Target: addiction module antidote protein from Candidatus Erwinia dacicola (possibly one domain of the full protein).

Target sequence: MTNKFNNQQEIVEYLNLQAESGYHRVLIAAIRTVVRDKGVDPVAREACMTIDEVGSTLSGKTEPSFSAILKITKALRLKLHFTIA

Starting binder, a 93-residue minibinder and the first template: MSKKDLELVKREVIKLPNSGGSLTYEIYRDKDGKLHVENVKFKEGKFSKRTRRLLRKMIKFFKRRVRNGGKDPSEPLEHLKMFFKAEDAKVNQ

Folding the sequences together gives this model.
């Protein structure tokens, strides 16, 4: 109903651009946008997290654990991949 | 082209004091309630080569979403603005 992405490739491009910024708050906010687009409830279920845990992880008001971010990205069907800068 | 009955919802003008960068855009609503972004103007300013390259990529992504019509651009645009302002704060200091 809000920010629908056309496909998974658009999501990957979006997230990678925000990650390239080097500002963790920019990336966290971008992940939050994708989670809202896919639905918080199914993402939380797939990540084996409560809705409140997902919300607090992505709120921008706390420093999220890296493990929580990895659970969420995996639930979005994304893999982390490193390249030489 | 056929959507001349657009209602202006928001006009944003961002002018950055240190880099000279700027971003201007307008959001319109059509009779069906769908949002359109028009009159996008971007000046990348006196940033580093890396920062300018990344800004150009972000603007290209934003323009593609606008061109598809009906997509709400607000959150991606807020993220672009966060980066834009954060980099501007570093230019003179």
């Amino acid at each position: 109903m809000t920010n629908k992405f056309n496909n998974q490739q658009e999501i990957v491009e979006y997230l990678n651009l925000q990650a390239e910024s080097g500002y963790h708050r920019v990336l966290i906010a971008a992940i939050r946008t994708v989670v809202r687009d896919k639905g918080v409830d199914p993402v939380a279920r797939e990540a084996c997290m409560t809705i409140d845990e997902v919300g607090s992880t992505l709120s921008g008001k706390t420093e999220p654990s890296f493990s929580a971010i990895l659970k969420i990205t995996k639930a979005l069907r994304l893999k982390l991949h490193f390249t030489i800068a | 082209m056929s959507k001349k009955d657009l209602e202006l919802v928001k006009r944003e003008v961002i002018k950055l004091p240190n880099s000279g960068g700027s971003l201007t855009y307008e959001i319109y609503r059509d009779k069906d309630g769908k949002l359109h972004v028009e009159n996008v103007k971007f000046k990348e300013g006196k940033f580093s080569k890396r920062t300018r390259r990344l800004l150009r990529k972000m603007i290209k992504f934003f323009k593609r979403r606008v061109r598809n019509g009906g997509k709400d651009p607000s959150e991606p645009l807020e993220h672009l603005k966060m980066f834009f302002k954060a980099e501007d704060a570093k230019v003179n200091q």

All structures described here were computed, and every statement about binding rests on a predicted interface score, not on a measurement.

### Mutant 1: L54V + H79F + E87R

Affinity annotation (L54V + H79F + E87R): predicted large decline from the template. In the template, L54 on the binder's first helix lay against the target's E20 and S21. On the second helix, H79 hydrogen-bonded to the target's Y14 and rested on A29 and A30, while E87 touched and hydrogen-bonded to the target's Y23. The mutant's modelled placement was too uncertain for its new contacts to be read. One likely factor was H79F, since phenylalanine's side chain cannot form the hydrogen bond that histidine made. The template was kept.

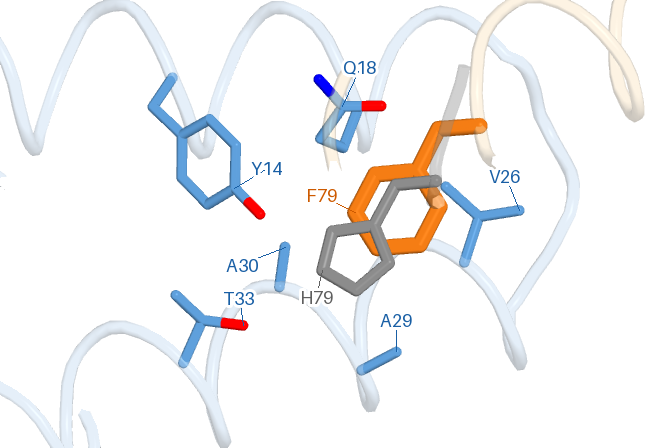
Close-up of H79F, with the old side chain in gray, the new one in orange and target residues Y14, Q18, V26, A29, A30 and T33 in blue. These views use one predicted model apiece and draw its polar contacts as dashes; the text follows the consensus of the predictions, so the two can differ.

### Mutant 2: F61L + R64A + R65E

If the binder underwent F61L + R64A + R65E, its complex with the target was predicted to form far less readily than the template's. All three residues sat on the first helix. F61 covered the target's E10, E13, Y14 and L17, R64 formed a salt bridge with E13, and R65 formed one with E10. No reliable arrangement emerged for the mutant. The charge changes offer a probable reason: R64A removed a positive partner for an acidic patch of the target, and R65E set a negative charge where a positive one had been. The template stayed the same.

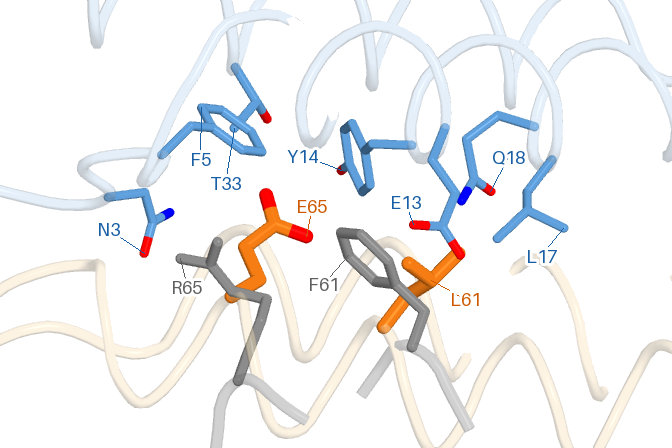
Close-up of F61L and R65E, with the mutant laid onto the earlier design's pose, near target residues N3, F5, E13, Y14, L17, Q18 and T33.

### Mutant 3: R65M + H79N

Note re R65M + H79N: predicted to improve affinity for the target by a large margin over the template. On the first helix, R65 gave up its salt bridge with the target's E10, and M65 lay against F5 instead. On the second helix, H79 had bonded to Y14 and covered A29 and A30; N79 hydrogen-bonded to the target's Q18 and to the backbone of V26. Binder residue E75 also gained contact with K4, while P76 lost its contact with Y14. The pairing of apolar methionine with aromatic F5 may have helped, but the two replacements were not separated. Both were carried forward into the new template.

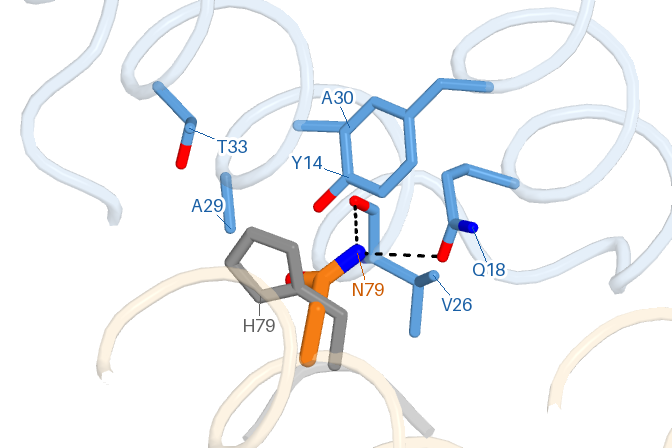
Close-up of H79N beside target residues Y14, Q18, V26, A29, A30 and T33.

### Mutant 4: R52K + N79H

In the event of R52K + N79H, affinity for the target would probably decrease relative to the template, according to the prediction. Residue 52, on the first helix, had no steady target contact as arginine or as lysine. H79 kept the hydrogen bonds to the target's Q18 and the V26 backbone, regained the one to Y14, and again covered A29 and A30. Elsewhere, E75 stopped resting against K4 and T33. That loss may have contributed, but the richer contacts at position 79 left the decline largely unexplained. Neither replacement was kept.

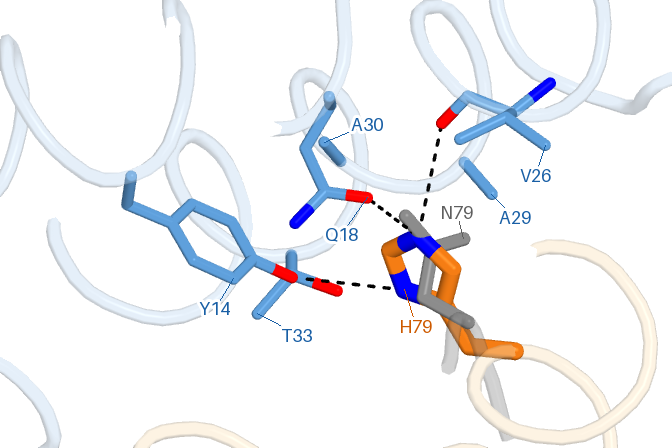
Close-up of N79H beside target residues Y14, Q18, V26, A29, A30 and T33.

### Mutant 5: F61I + K71F + E75R

Affinity annotation (F61I + K71F + E75R): predicted large decline from the template. F61 had covered the target's E10, E13, Y14 and L17. K71, in the loop between the binder's helices, touched N3 and K4 and hydrogen-bonded to N6. E75, near the start of the second helix, touched K4 and T33, hydrogen-bonded to T33 and formed a salt bridge with R36. The model did not settle on a dependable pose for the mutant. A likely contributor was E75R, which set a positive charge in a region holding the target's own K4 and R36. The template was unchanged.

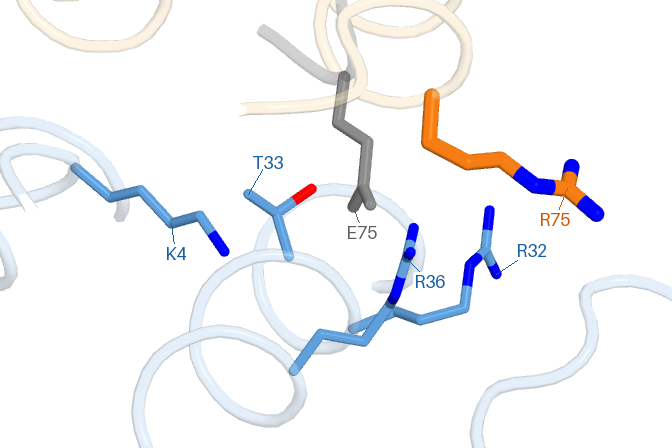
Close-up of E75R beside target residues K4, R32, T33 and R36.

### Mutant 6: E75S + P76V + N79M

If the binder underwent E75S + P76V + N79M, its complex with the target was predicted to form far less readily than the template's. All three positions lay on the second helix. S75 still touched the target's T33 but lost the salt bridge with R36. V76 made firmer contact with Y14 than P76 had. M79 covered Y14, Q18, A29 and A30, yet gave up both of N79's hydrogen bonds, to Q18 and to the V26 backbone. Binder residue K90 gained a hydrogen bond to Y23. The lost charged and polar contacts probably outweighed the added apolar ones. The template remained in place.

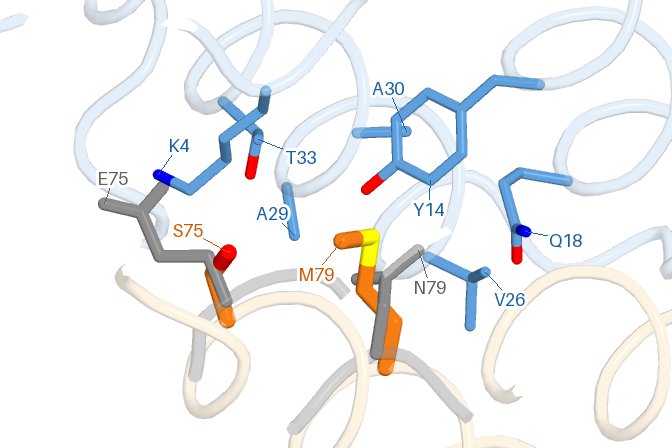
Close-up of N79M and E75S beside target residues K4, Y14, Q18, V26, A29, A30 and T33.

### Mutant 7: F61L + K90R

Note re F61L + K90R: predicted to leave affinity for the target about as it was in the template. L61 kept contact with the target's E13, Y14 and L17 but lost E10. Near the end of the second helix, K90 had only grazed Y23, whereas R90 hydrogen-bonded to it. M65 also gained contact with Y14, and the backbone of A86 gained a hydrogen bond to Y23. Leucine is apolar like phenylalanine, which may be why most of the contact at position 61 survived. The mutant did not displace the template, so F61 and K90 stayed.

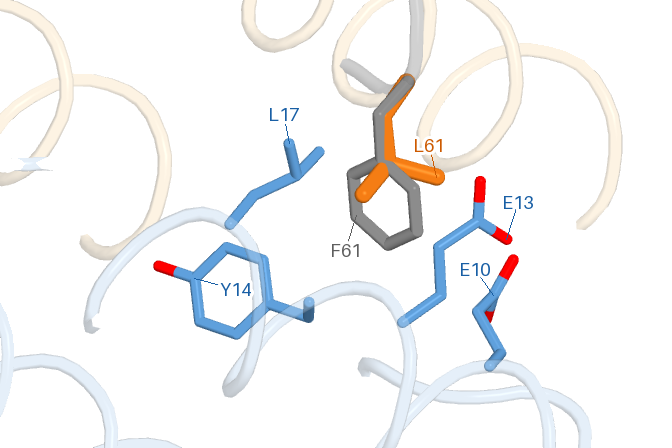
Close-up of F61L beside target residues E10, E13, Y14 and L17.

### Mutant 8: R50S + N79K

In the event of R50S + N79K, affinity for the target would probably decrease, and the predicted drop from the template was large. R50, early in the first helix, had hydrogen-bonded to the backbone of the target's E20, and N79 had bonded to Q18 and to the V26 backbone. The mutant's position on the target could not be modelled with confidence. Serine's much shorter side chain probably could not reach as R50 had, though the effect of N79K was not separated from this. Neither replacement was carried forward.

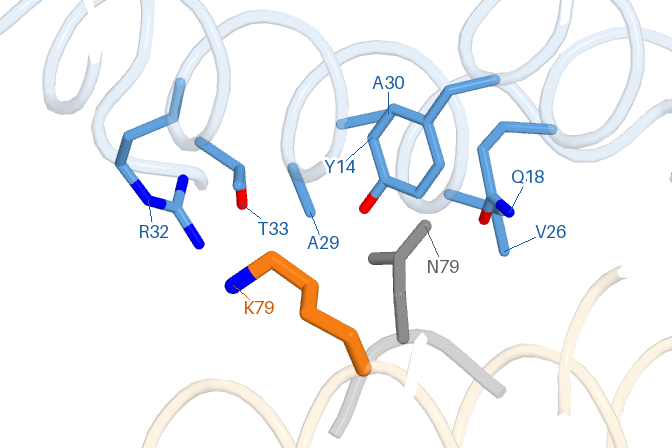
Close-up of N79K beside target residues Y14, Q18, V26, A29, A30, R32 and T33.

### Mutant 9: M58L + N79L + K90M

Affinity annotation (M58L + N79L + K90M): predicted large decline from the template. M58, midway along the first helix, had made only light contact with the target's L17, Q18 and S21, and K90 had only brushed Y23. N79 held the more specific contacts, its hydrogen bonds to Q18 and the V26 backbone. The resulting pose was too doubtful to interpret. Leucine's side chain cannot hydrogen-bond, so N79L was a plausible source of at least part of the loss. The template was retained.

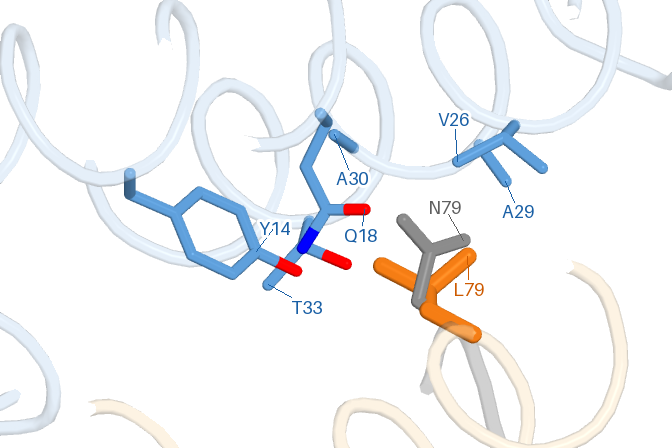
Close-up of N79L beside target residues Y14, Q18, V26, A29, A30 and T33.

### Mutant 10: M58H + M65V + N79L

If the binder underwent M58H + M65V + N79L, its complex with the target was predicted to form far less readily than the template's. Here N79L was joined by two first-helix replacements: M58H, at a position lightly touching the target's L17, Q18 and S21, and M65V, at the position resting on F5. Again, no trustworthy contacts could be assigned to the mutant. The loss of N79's hydrogen bonds was a likely factor, and valine, being shorter than methionine, may also have covered F5 less well. None of the three was kept.

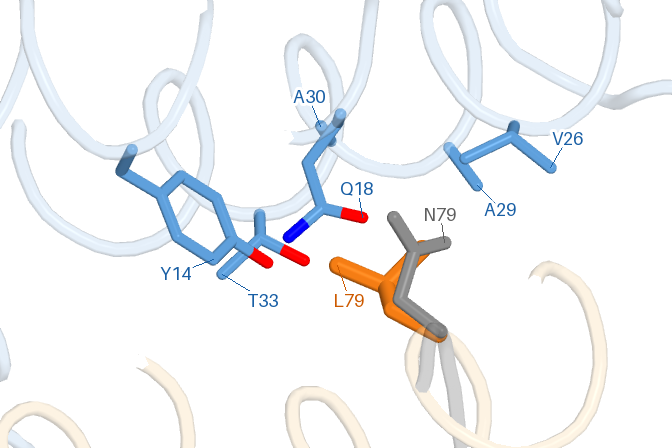
Close-up of N79L, here combined with M58H and M65V, beside target residues Y14, Q18, V26, A29, A30 and T33.

### Mutant 11: G70N + E75D + N79M

Note re G70N + E75D + N79M: predicted to weaken affinity for the target greatly relative to the template. G70, in the loop between the helices, had lightly met the target's N3, and N70 had no steady contact. D75 touched T33 but lost its hydrogen bond, its salt bridge with R36 and its contact with K4. M79 covered Y14, V26, A29 and A30 without N79's hydrogen bonds. M58 gained contact with L17, and K90 touched and hydrogen-bonded to Y23, while L54 lost S21. Aspartate kept the negative charge of E75, but its shorter side chain probably did not reach R36. The template stood.

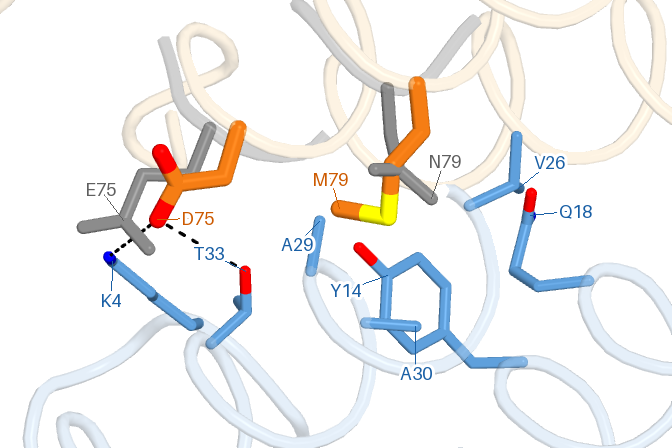
Close-up of N79M and E75D beside target residues K4, Y14, Q18, V26, A29, A30 and T33.

### Mutant 12: K57E + R64H

In the event of K57E + R64H, affinity for the target would probably decrease relative to the template, according to the prediction. Both positions lay on the first helix. E57 still touched the target's L17, as K57 had, but its negative charge now sat close to the target's E20. H64 lost R64's salt bridge with E13 and only skimmed E10. Binder residue R53 gained a salt bridge with E20 and M58 gained contact with L17, while L54 lost S21 and E75 lost K4. Repulsion between like charges at E57 and E20 was a likely contributor. Neither replacement was adopted.

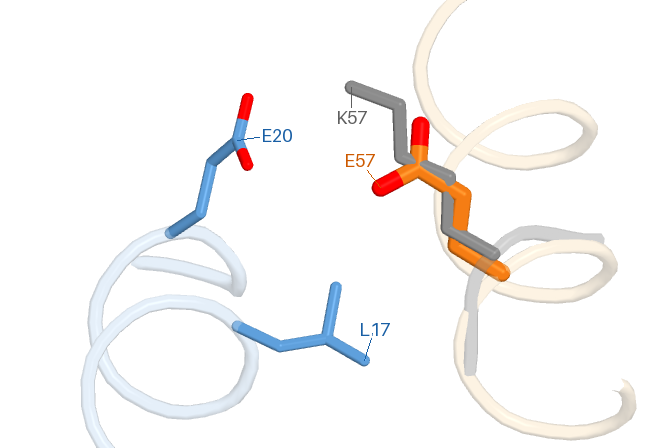
Close-up of K57E beside target residues L17 and E20.

### Mutant 13: N79K + E87D

Affinity annotation (N79K + E87D): predicted large decline from the template. Both replacements fell on the second helix. N79 had hydrogen-bonded to the target's Q18 and to the V26 backbone, and E87 had touched and hydrogen-bonded to Y23. The mutant's binding pose was not resolved well enough to show what replaced these contacts. Aspartate is shorter than glutamate and may have fallen short of Y23, but the share of each replacement remained unknown. The template was not altered.

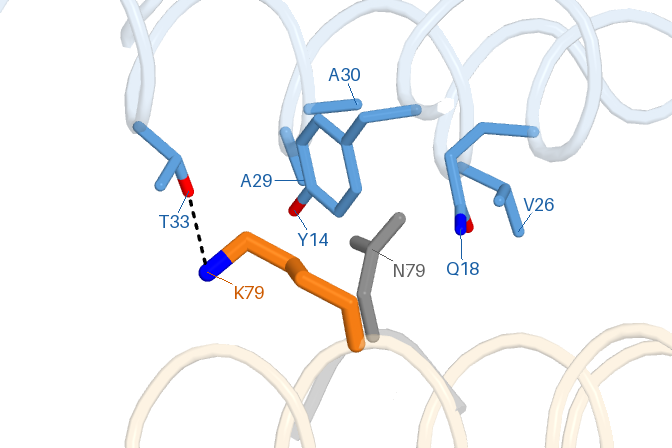
Close-up of N79K, here combined with E87D, beside target residues Y14, Q18, V26, A29, A30 and T33.

### Mutant 14: N79H + M82L + E87M

If the binder underwent N79H + M82L + E87M, its complex with the target was predicted to form more readily than the template's. All three lay on the second helix. H79 kept the hydrogen bonds to the target's Q18 and the V26 backbone and added contact with A29 and A30. L82 touched Y23 as well as M82's partners, R25 and V26. M87 gave up E87's contacts with Y23 and rested on S21. The whole pose shifted: R50 gained a salt bridge with E20, and L54 and M58 reached L17, while L54 lost S21, R64 lost its salt bridge with E13, and K71 lost K4. Broader apolar contact may have helped, but no single replacement could be credited. All three were carried forward with R65M.

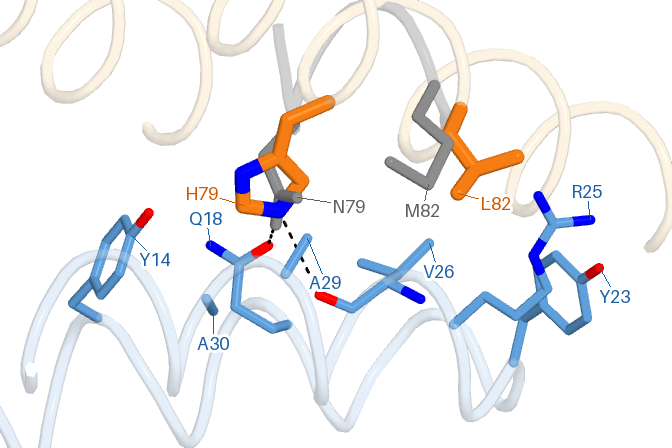
Close-up of N79H and M82L beside target residues Y14, Q18, Y23, R25, V26, A29 and A30.

### Mutant 15: E75Y + H79V + A86N

Note re E75Y + H79V + A86N: predicted to weaken affinity for the target greatly relative to the new template. In that template, E75 formed salt bridges with the target's R32 and R36. Y75 still touched both and hydrogen-bonded to R36, but carried no negative charge. V79 kept only A29, losing H79's hydrogen bonds and its contact with A30. N86 still met Y23, as A86 had. Binder residue E78 gained contact with A29 and a salt bridge with R32, and R64 exchanged contact with K4 for E10. M58 lost Q18, and F61 lost F5. The lost polar and charged contacts at positions 75 and 79 probably mattered most. The template was kept.

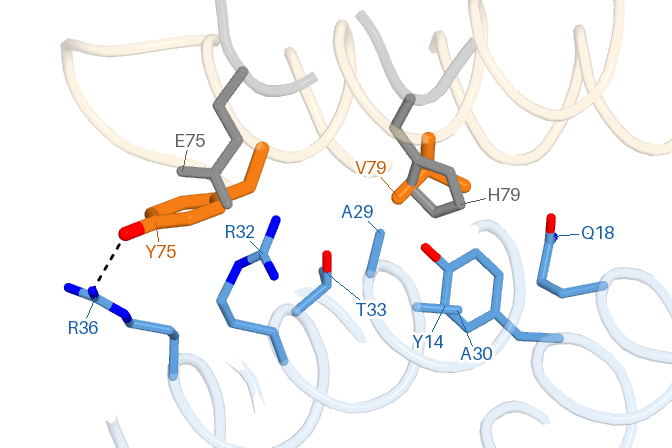
Close-up of H79V and E75Y beside target residues Y14, Q18, A29, A30, R32, T33 and R36.

### Mutant 16: L54M + F61N + M87Y

In the event of L54M + F61N + M87Y, affinity for the target would probably decrease, and the predicted drop from the template was large. L54 had rested on the target's L17 and E20, F61 on F5, E10, E13, Y14 and L17, and M87 on S21. The model left the mutant without a pose worth reading. F61N was a probable contributor, because it put a smaller, polar side chain where an aromatic one had met F5, Y14 and L17. No replacement was carried forward.

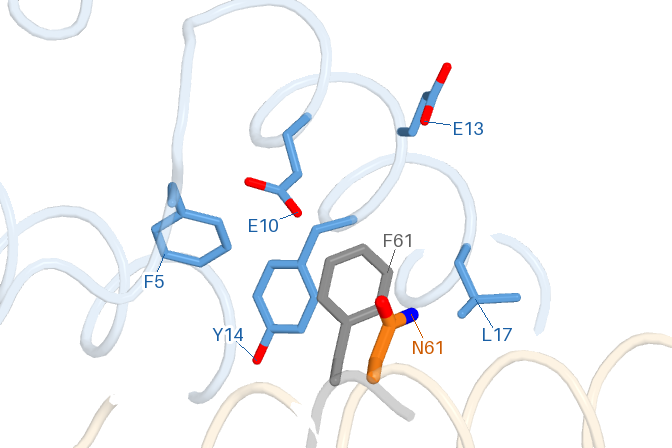
Close-up of F61N beside target residues F5, E10, E13, Y14 and L17.

### Mutant 17: M87Y + K90H

Affinity annotation (M87Y + K90H): predicted large decline from the template. Y87 kept contact with the target's S21 and added a hydrogen bond to its backbone. K90 had hydrogen-bonded to the backbone of E20, whereas H90 made no steady contact. On the first helix, M58 lost Q18, F61 lost F5, and the backbone of M65 lost its hydrogen bond to K4. The shorter reach of histidine may explain the loss at position 90, but these contacts did not clearly account for so large a decline. The template was unchanged.

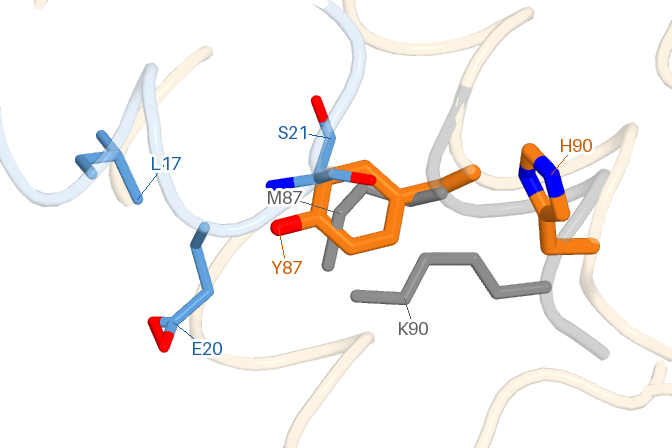
Close-up of M87Y and K90H beside target residues L17, E20 and S21.

### Mutant 18: R50K + R64Q + F83H

If the binder underwent R50K + R64Q + F83H, its complex with the target was predicted to form far less readily than the template's. R50 had formed a salt bridge with the target's E20. R64 had formed one with E10, while also touching K4 and hydrogen-bonding to its backbone. F83, on the second helix, had covered L17, Q18, S21 and V26. No firm placement of the mutant was obtained. R64Q removed the positive charge facing E10, and F83H put a more polar ring among partly apolar neighbors; either may have contributed. The template was retained.

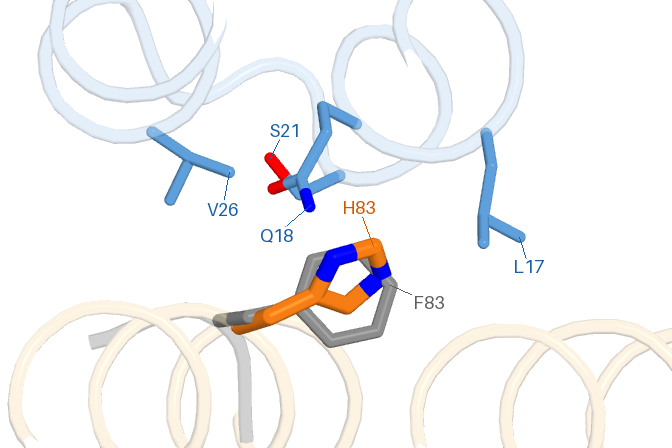
Close-up of F83H beside target residues L17, Q18, S21 and V26.

### Final design

The best design overall was the mutant that introduced N79H + M82L + E87M on top of R65M. Because position 79 had returned to histidine, it differed from the starting binder only by R65M + M82L + E87M. Its predicted affinity was far better than the starting binder's, although whether it truly binds is unknown.

Final binder sequence: MSKKDLELVKREVIKLPNSGGSLTYEIYRDKDGKLHVENVKFKEGKFSKRTRRLLRKMIKFFKRMVRNGGKDPSEPLEHLKLFFKAMDAKVNQ

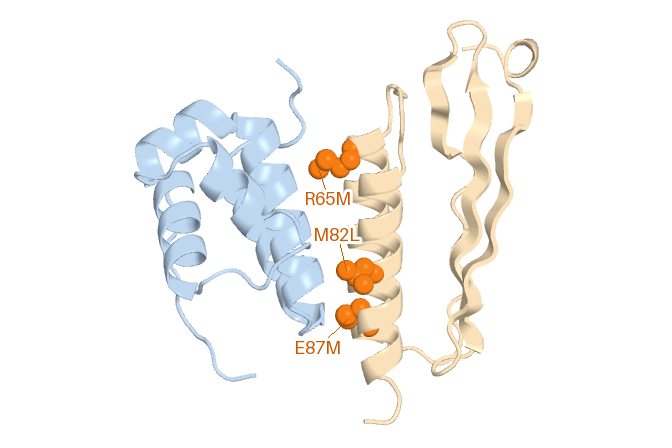
The whole final complex, with the target in pale blue, the binder in pale orange and the side chains that differ from the start shown as orange spheres.

### What this target wants from a binder

The predictions favored a first helix with an apolar face. F61 met the target's F5, Y14 and L17, with L54 and M58 alongside. Leucine at 61 held level in one mutant, while isoleucine and asparagine appeared only in mutants that fell far behind. M65, resting on F5, arrived with a large gain shared with H79N; glutamate and valine there accompanied large losses.

Around that face, the predictions favored basic side chains toward the target's acidic E10, E13 and E20: R50, K57 and R64. Every mutant that changed one of them declined, though always alongside other replacements.

On the second helix, E75 suited the target's R32 and R36. Arginine, serine, aspartate and tyrosine there all came with large declines. Position 79 favored a side chain able to hydrogen-bond to Q18 and the V26 backbone. Histidine and asparagine each served in a template, with the preference apparently depending on the surroundings, whereas phenylalanine, methionine, leucine, lysine and valine appeared only in far weaker mutants. Further along, F83 and L82 supplied apolar contact, and M87 did better than tyrosine in the final setting.

The predictions therefore advise against acidic residues facing E10, E13 and E20, against losing the negative charge near R32 and R36, and against trading the hydrogen bonds at position 79 for apolar contact alone. Since nearly all replacements were tested in groups, these remain tendencies, not isolated effects.